Client: My target is a YegS/DAGK C-terminal domain-containing protein from Actinomycetota: MTIRKGEPWGSVGPLPPATVRVRSDAEVRGVIAAARAAGTAPPPVALLGGSLMRAVGGTGDERRLDGEVAILPVDVVRVELDDLETWCVAHVVARRTWWRGELVAVMNAEFLGSWDVAPRGHPNDGRVDVVEVDATMSVRDRWRARGRLPSGTHVPHPAIRVRQRDTFERSFDRPMSIRVDGVDAGVSRRLRCVVEPDALVVCV

My starting nanobody is: EVQLQASGGGLVQAGGSLRLSCAASRSLSDFLAMGWYRQAPGKQRELVASISRGGKLNYPDSVKGRFAISRDNAENTVYLQMNSLKPEDTAVYYCNTLDDNGFMFWGQGTQVTVSS

In silico complex, binder last:
Amino acid sequence: MTIRKGEPWGSVGPLPPATVRVRSDAEVRGVIAAARAAGTAPPPVALLGGSLMRAVGGTGDERRLDGEVAILPVDVVRVELDDLETWCVAHVVARRTWWRGELVAVMNAEFLGSWDVAPRGHPNDGRVDVVEVDATMSVRDRWRARGRLPSGTHVPHPAIRVRQRDTFERSFDRPMSIRVDGVDAGVSRRLRCVVEPDALVVCV
Amino acid sequence: EVQLQASGGGLVQAGGSLRLSCAASRSLSDFLAMGWYRQAPGKQRELVASISRGGKLNYPDSVKGRFAISRDNAENTVYLQMNSLKPEDTAVYYCNTLDDNGFMFWGQGTQVTVSS
């Protein structure tokens, strides 16, 4: 089941049994990967940090988990690289550098740190926001876009495309540096992202 | 960087057996889990067997009782013993590992063909 931004979502109740407490997007990914390798469904996760937590309105205050919590289904993104497969709950970034070459950000969550990279993003609409920066975008224009990222006003720009997809695939002319949920995943010439709807239950 | 070398595939008649091997470039204790997957033409890659760091085994119903995963930590090698093979087991078989970061690394496949 997928939900558009602004629609009622999830439920409220006590923290589900066997919920795992996590403090980063990378820890969420670890829980998912371990479950998938074991052939089981991932347990619910309580979010105490990360971009996914911020996207669903979490505060990171562990004391709030002692009462009623929001219990939300979210999408997970399967990520395929040259020799590596993993999962992403928040964002994948493929780039040469921030300032030169093409850059692709695949966003399941609206924010990358303090930056509102995907202002229309939602972690349960069955889609990711794909933000692409053209290799020809000047250093000056990139500097200006960086100044606008906290408010999400870096778009529109002729060198920046934003598209919503349930599957995204690129082959790059050169190896790109890849980060998945902020963790270095090495370099890859290939990036394929496939949305897995309602693959995880999160609590905030 | 993880390198995985799978071997032992080939042609076998239905009812026969094969043993696949997967040599890892690093200690098997470095991984949370190791597994075997297969992909038949036109089909999605599917799990065939997995073994966790702690030794927990997992098999789908389609191969349970016929296939057995094992490992040799001294040789950094994971095995798949396949018995009572059927034509529907024909596929390319891949081994993989899962590291602590949640990254799954894949080896090159080895072809298994089961003739009727």
């Amino acid at each position: 089941m997928t939900i558009r931004k602004g629609e009622p979502w999830g439920s409220v109740g006590p923290l589900p049994p066997a919920t795992v407490r996590v403090r980063s997007d990378a820890e969420v990914r670890g829980v998912i990967a371990a479950a998938r390798a074991a052939g089981t469904a991932p347990p619910p996760v309580a979010l105490l940090g990360g971009s996914l937590m911020r996207a669903v309105g979490g505060t990171g205050d562990e004391r709030r988990l002692d009462g009623e919590v929001a219990i939300l289904p979210v999408d997970v993104v399967r990520v395929e690289l040259d020799d590596l497969e993993t999962w992403c709950v928040a964002h994948v970034v493929a780039r040469r550098t921030w300032w030169r070459g093409e850059l692709v950000a695949v966003m399941n969550a609206e924010f990358l740190g303090s930056w509102d990279v995907a202002p229309r993003g939602h972690p349960n609409d069955g889609r990711v926001d794909v933000v692409e920066v053209d290799a020809t975008m000047s250093v000056r224009d990139r500097w200006r876009a960086r100044g606008r990222l906290p408010s999400g006003t870096h778009v529109p720009h002729p060198a920046i495309r934003v598209r919503q997809r349930d599957t995204f695939e690129r082959s790059f002319d050169r190896p790109m540096s890849i980060r998945v949920d902020g963790v270095d995943a090495g370099v890859s010439r290939r990036l394929r992202c496939v949305v897995e709807p309602d693959a995880l239950v999160v609590c905030v | 960087e993880v390198q995985l070398q799978a071997s032992g595939g080939g042609l076998v008649q239905a009812g026969g057996s094969l043993r696949l091997s997967c040599a890892a470039s690093r200690s098997l204790s470095d991984f949370l889990a190791m597994g075997w997957y297969r992909q038949a033409p036109g089909k999605q890659r599917e799990l065939v067997a997995s073994i966790s760091r702690g030794g927990k085994l997992n098999y789908p119903d389609s191969v349970k009782g016929r296939f057995a995963i094992s490992r040799d930590n001294a040789e950094n090698t994971v095995y798949l013993q396949m018995n009572s093979l059927k034509p529907e087991d024909t596929a390319v078989y891949y081994c993989n590992t899962l590291d602590d970061n949640g990254f799954m690394f894949w080896g090159q496949g080895t072809q298994v063909t089961v003739s009727s």

How does it sit?

Consultant: All structures and outcomes here are computed, with no experimental confirmation. Numbering runs sequentially along each chain. The binder's CDR3 lies along a target strand, with backbone hydrogen bonds from Gly102 to target Thr86 and Met104 to target Glu85. Binder Phe103 nestles among target Arg29, Leu84, Thr86 and residues 183–185. On a target helix, binder Leu98 meets Ala33, and binder Ser50 hydrogen-bonds to Ala37's backbone.

Client: Should I expect Gly102Arg+Phe103Leu to leave binding intact, or change it?

Consultant: Change it, much for the worse, by prediction. No reliable pose emerges. Arginine may crowd the strand pairing, or leucine may underfill the ring's niche.

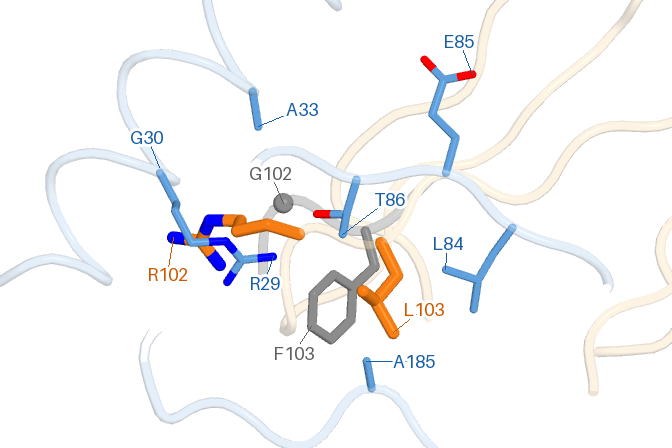
Gly102Arg+Phe103Leu near target Arg29, Leu84 and Thr86, with old side chains gray, new ones orange and target residues blue. These views use one predicted model apiece and draw its polar contacts as dashes; the description keeps to bonds found in a majority of the models.

Client: Does Asn101Asp+Gly102Val show enhanced affinity over the incumbent?

Consultant: No, predicted affinity is diminished. Both positions keep their backbone bonds, while aspartate adds contact with target Val183 and valine with target Arg29 and Gly30. But binder Phe103 loses Arg29, and binder Trp106 loses its backbone bond to target Asp83, suggesting the added bulk shifts the loop.

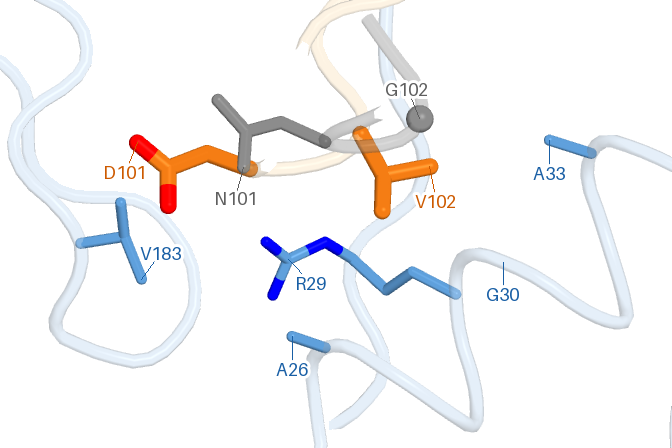
Asn101Asp+Gly102Val near target Arg29, Gly30 and Val183.

Client: Is Asn58Asp+Phe103Ile a weaker or stronger partner?

Consultant: Far weaker, it appears from the prediction, with no dependable placement. Binder Asn58 only grazes target Ala38, so I suspect the loss of Phe103's broad, flat ring.

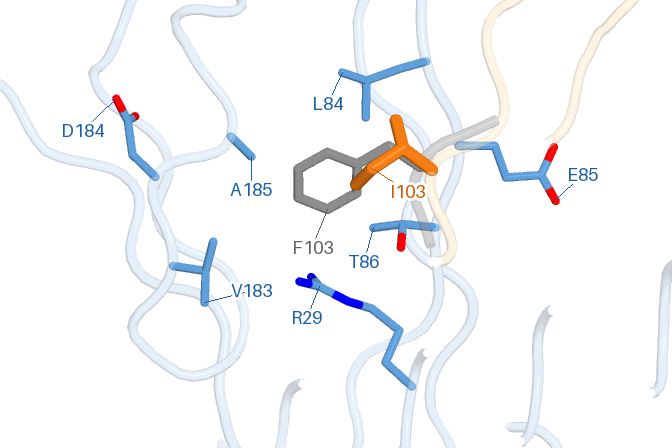
Phe103Ile near target Arg29, Leu84 and Val183.

Client: Does Asn58Tyr+Leu98Lys render the binder less effective?

Consultant: Yes, much less effective in the model, and the pose is uncertain. Lysine would bring charge against target Ala33's methyl group, where leucine fits naturally, though tyrosine's bulk could also contribute.

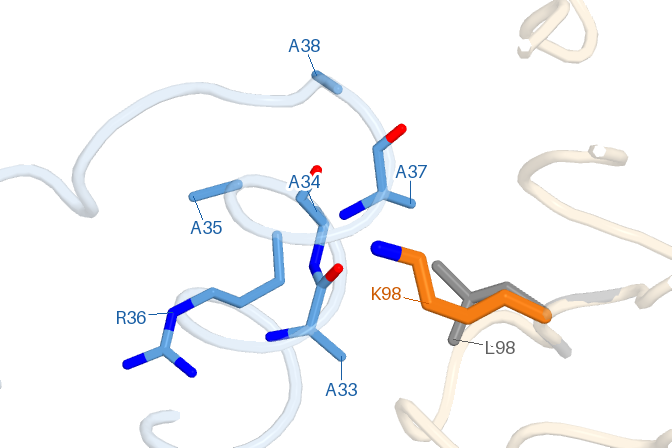
Leu98Lys, laid onto the earlier pose, near target Ala33 and Ala37.

Client: Say what Asn101Tyr+Phe103Leu does to the interaction.

Consultant: It is predicted to loosen it greatly, leaving no trustworthy pose. Binder Asn101 bonds to target Arg29 through its backbone, which tyrosine could also offer. Suspicion again falls on removing Phe103, though that is never tested alone.

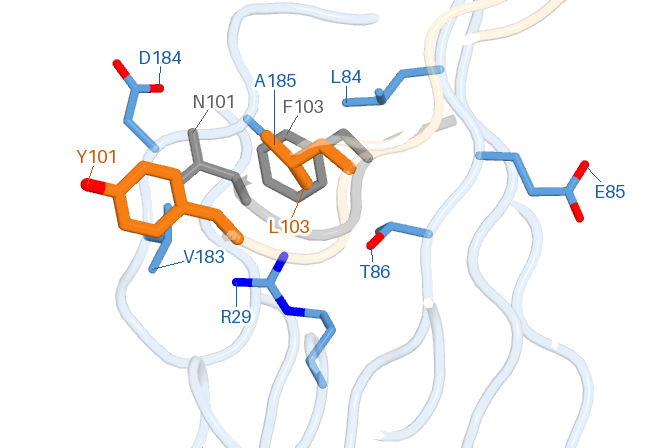
Asn101Tyr+Phe103Leu near target Arg29, Thr86 and Val183.

Client: Should I expect Asn58Thr+Asp99Asn to change binding?

Consultant: Yes, for the better, by prediction, and it becomes the incumbent. Threonine still just brushes target Ala38, and position 99 stays out of steady contact. Binder Met104 gains target Arg36, while Trp106 loses its backbone bond to target Asp83. These contacts don't clearly explain the gain.

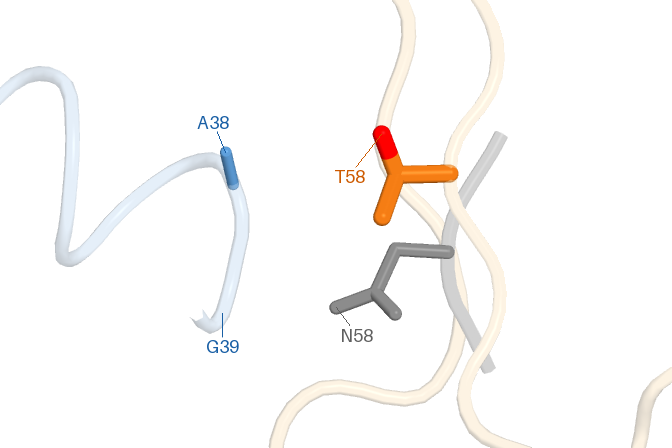
Asn58Thr near target Ala38 and Gly39.

Client: Does Thr58Leu+Gly102Phe show enhanced affinity over the new incumbent?

Consultant: No, modelled affinity is diminished. Leucine drifts from target Ala38. Phenylalanine keeps the strand bond and reaches target Ala26, Arg29 and Gly30, but binder Ser50, Leu98 and Met104 lose helix contacts. The ring may wedge the binder away.

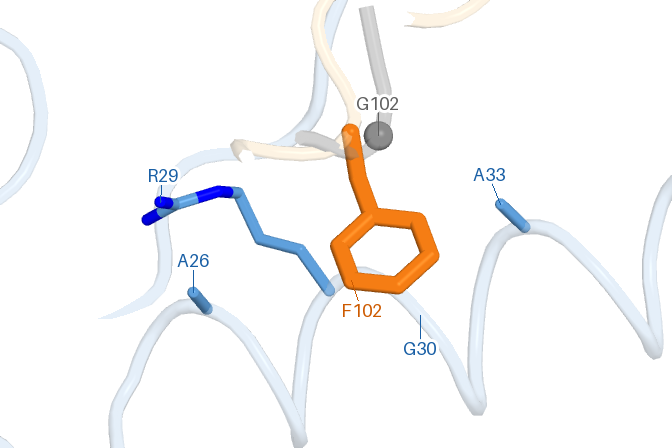
Gly102Phe near target Ala26, Arg29 and Gly30.

Client: Is Ala33Tyr+Thr58Asn a weaker or stronger partner?

Consultant: Far stronger, the prediction suggests, so it takes over, retaining Asp99Asn. In CDR1, the binder's alanine scarcely reaches target Ala37, whereas tyrosine covers target Ala34, Ala37 and Ala38. Such small side chains plausibly leave a surface a ring can lie on. The restored Asn58 also settles against Ala38, so credit may be shared.

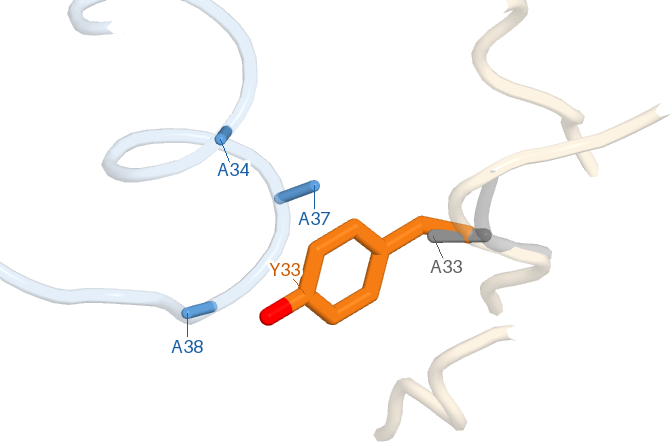
Ala33Tyr near target Ala34, Ala37 and Ala38.

Client: Does Leu32Tyr+Asn101Ser render the binder less effective?

Consultant: Yes, it is computed to be less effective. Tyrosine firms up a glancing contact with target Ala34, and serine preserves the backbone bond to target Arg29. The contacts leave this loss unexplained.

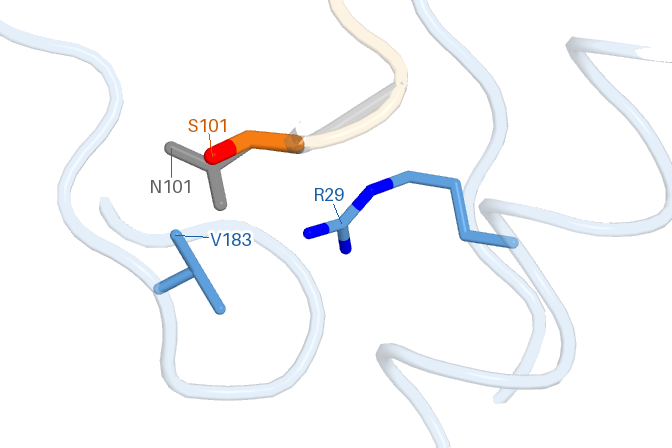
Asn101Ser near target Arg29 and Val183.

Client: Say what Tyr33Leu+Gly102Lys does to the interaction.

Consultant: It loosens it sharply in the prediction, and no convincing pose remains. Leucine gives up the ring covering the target's alanines, while lysine puts bulk and positive charge near target Arg29. Either could be responsible.

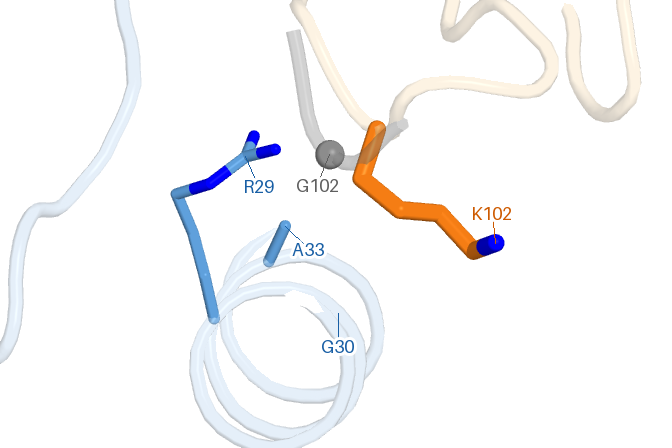
Gly102Lys near target Arg29, Gly30 and Ala33.

Client: Should I expect Met34Leu+Met104Phe to leave binding intact?

Consultant: Expect a change for the better; this becomes the incumbent. Binder position 34 has no steady target contact either way. Phe104 keeps methionine's backbone bond and its contacts with target Ala37, Glu85 and Trp87, adding target Ala33 and Arg36. The ring may fill the space between helix and strand better, though its effect isn't isolated.

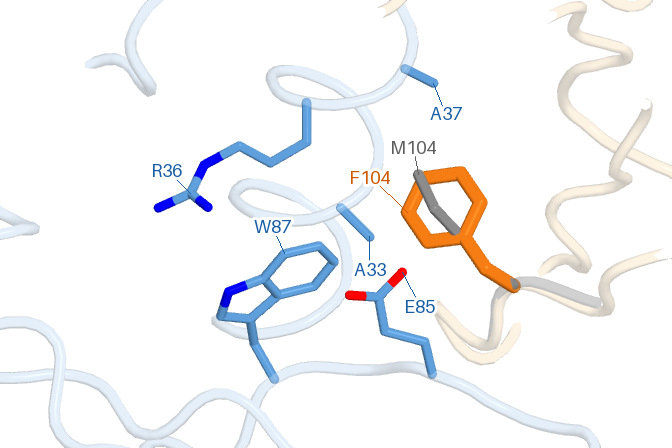
Met104Phe near target Ala33, Arg36 and Trp87.

Client: Does Ser50Arg+Phe104Ile show enhanced affinity?

Consultant: No, predicted affinity is greatly diminished. Arginine keeps the bond to target Ala37 and leans on Ala37 and Ala38, but binder Asn58 loses Ala38. Isoleucine holds the strand yet loses the helix, perhaps because it is too short to span both.

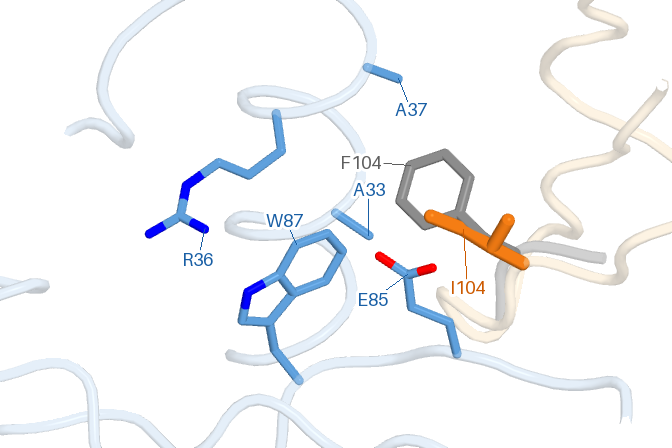
Phe104Ile near target Ala37, Glu85 and Trp87.

Client: Is Tyr33Phe+Ser50Asp a weaker or stronger partner?

Consultant: Much weaker in the model, with no credible pose. Phenylalanine retains a ring but drops the hydroxyl. Aspartate, unlike serine, normally cannot donate a hydrogen bond, so I suspect it suits target Ala37's backbone poorly.

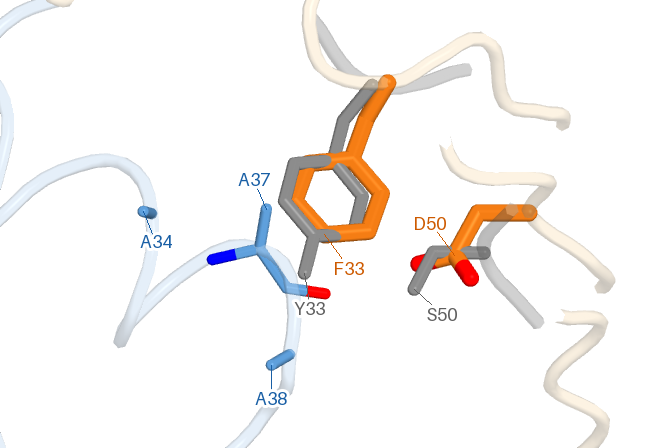
Tyr33Phe+Ser50Asp near target Ala34, Ala37 and Ala38.

Client: Does Ser50Leu+Phe104Tyr render the binder less effective?

Consultant: Yes, far less effective by prediction, and its placement is unresolved. Leucine's side chain cannot hydrogen-bond to target Ala37, and tyrosine's hydroxyl may fit badly between helix and strand.

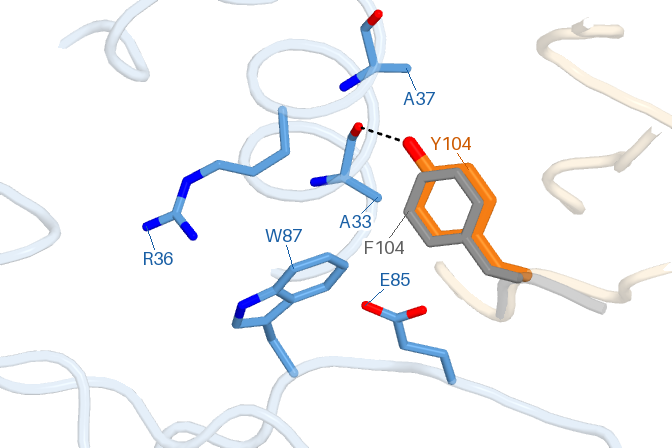
Phe104Tyr near target Arg36, Ala37 and Trp87.

Client: Say what Ser29Leu+Phe104Met does to the interaction.

Consultant: Nothing notable; the modelled interaction holds, and the incumbent stays. Binder position 29 makes no steady contact before or after. Methionine keeps target Ala37, Trp87 and the backbone bond to Glu85, so the ring's extra contacts seem dispensable, which cautions against crediting it alone earlier.

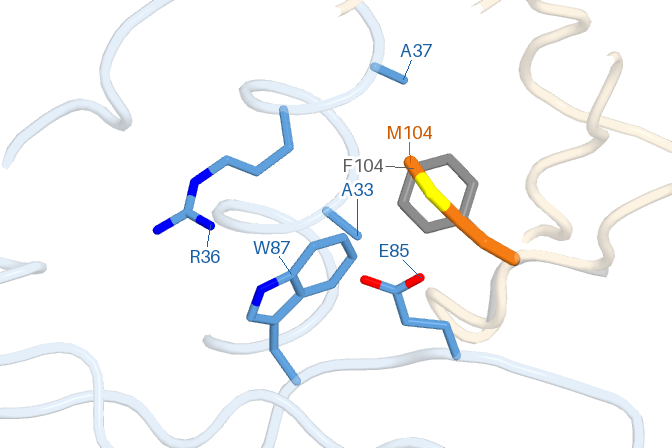
Phe104Met near target Ala37, Glu85 and Trp87.

Client: Should I expect Tyr33Trp+Leu98Ile to change binding?

Consultant: Yes, for the worse, by prediction. Tryptophan rests on target Ala37, as tyrosine does in the incumbent. Isoleucine moves from target Ala33 to Ala37, which binder Phe104 loses, and binder Leu47 gains target Ala38 and Gly39. The new shapes may shift the fit along the helix.

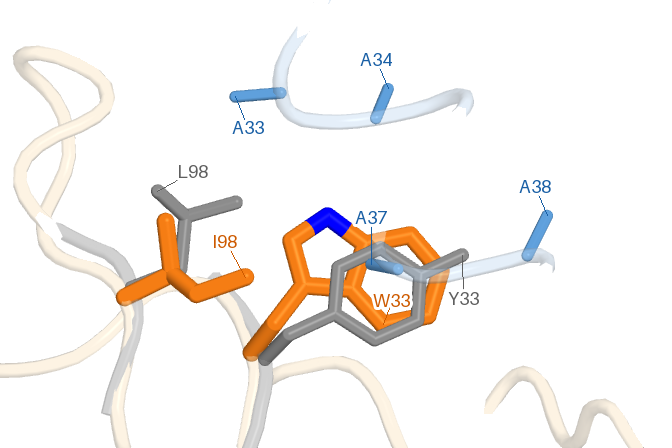
Tyr33Trp+Leu98Ile near target Ala33 and Ala37.

Client: Which design is best overall?

Consultant: The one carrying Ala33Tyr+Met34Leu+Asp99Asn+Met104Phe, predicted to bind far better than the start, with a confidently modelled interface: EVQLQASGGGLVQAGGSLRLSCAASRSLSDFLYLGWYRQAPGKQRELVASISRGGKLNYPDSVKGRFAISRDNAENTVYLQMNSLKPEDTAVYYCNTLNDNGFFFWGQGTQVTVSS

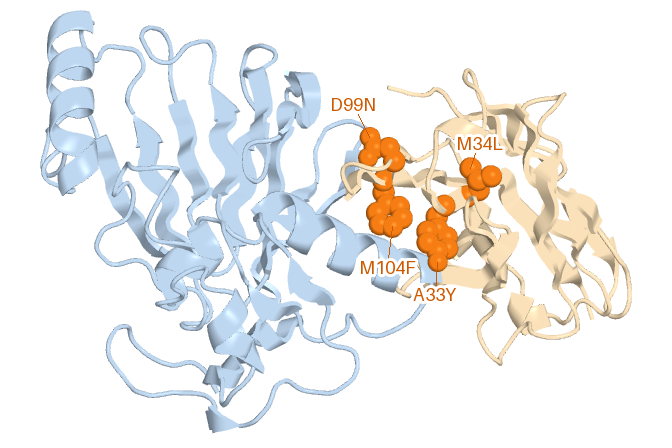
The final complex, target pale blue and binder pale orange, with side chains that differ from the start as orange spheres.

Client: What does this target want from a binder?

Consultant: The predictions favor a CDR3 whose backbone pairs with target Glu85 and Thr86, with glycine at binder position 102, phenylalanine at 103, and phenylalanine or methionine at 104 reaching both helix and strand. Binder Asn101 bonds to target Arg29, Phe105 covers target Leu84, and Trp106 bonds to target Glu85. Against the alanine-rich helix, they favor binder Tyr33, Leu98, Asn58 and a small hydrogen-bond donor, Ser50.

They disfavor bulk at 102, aliphatic replacements at 103, charge at 98 and larger residues at 50. Since every substitution comes paired, these individual preferences remain inferences. Above all, avoid adding contacts at the cost of the combined hold on helix and strand.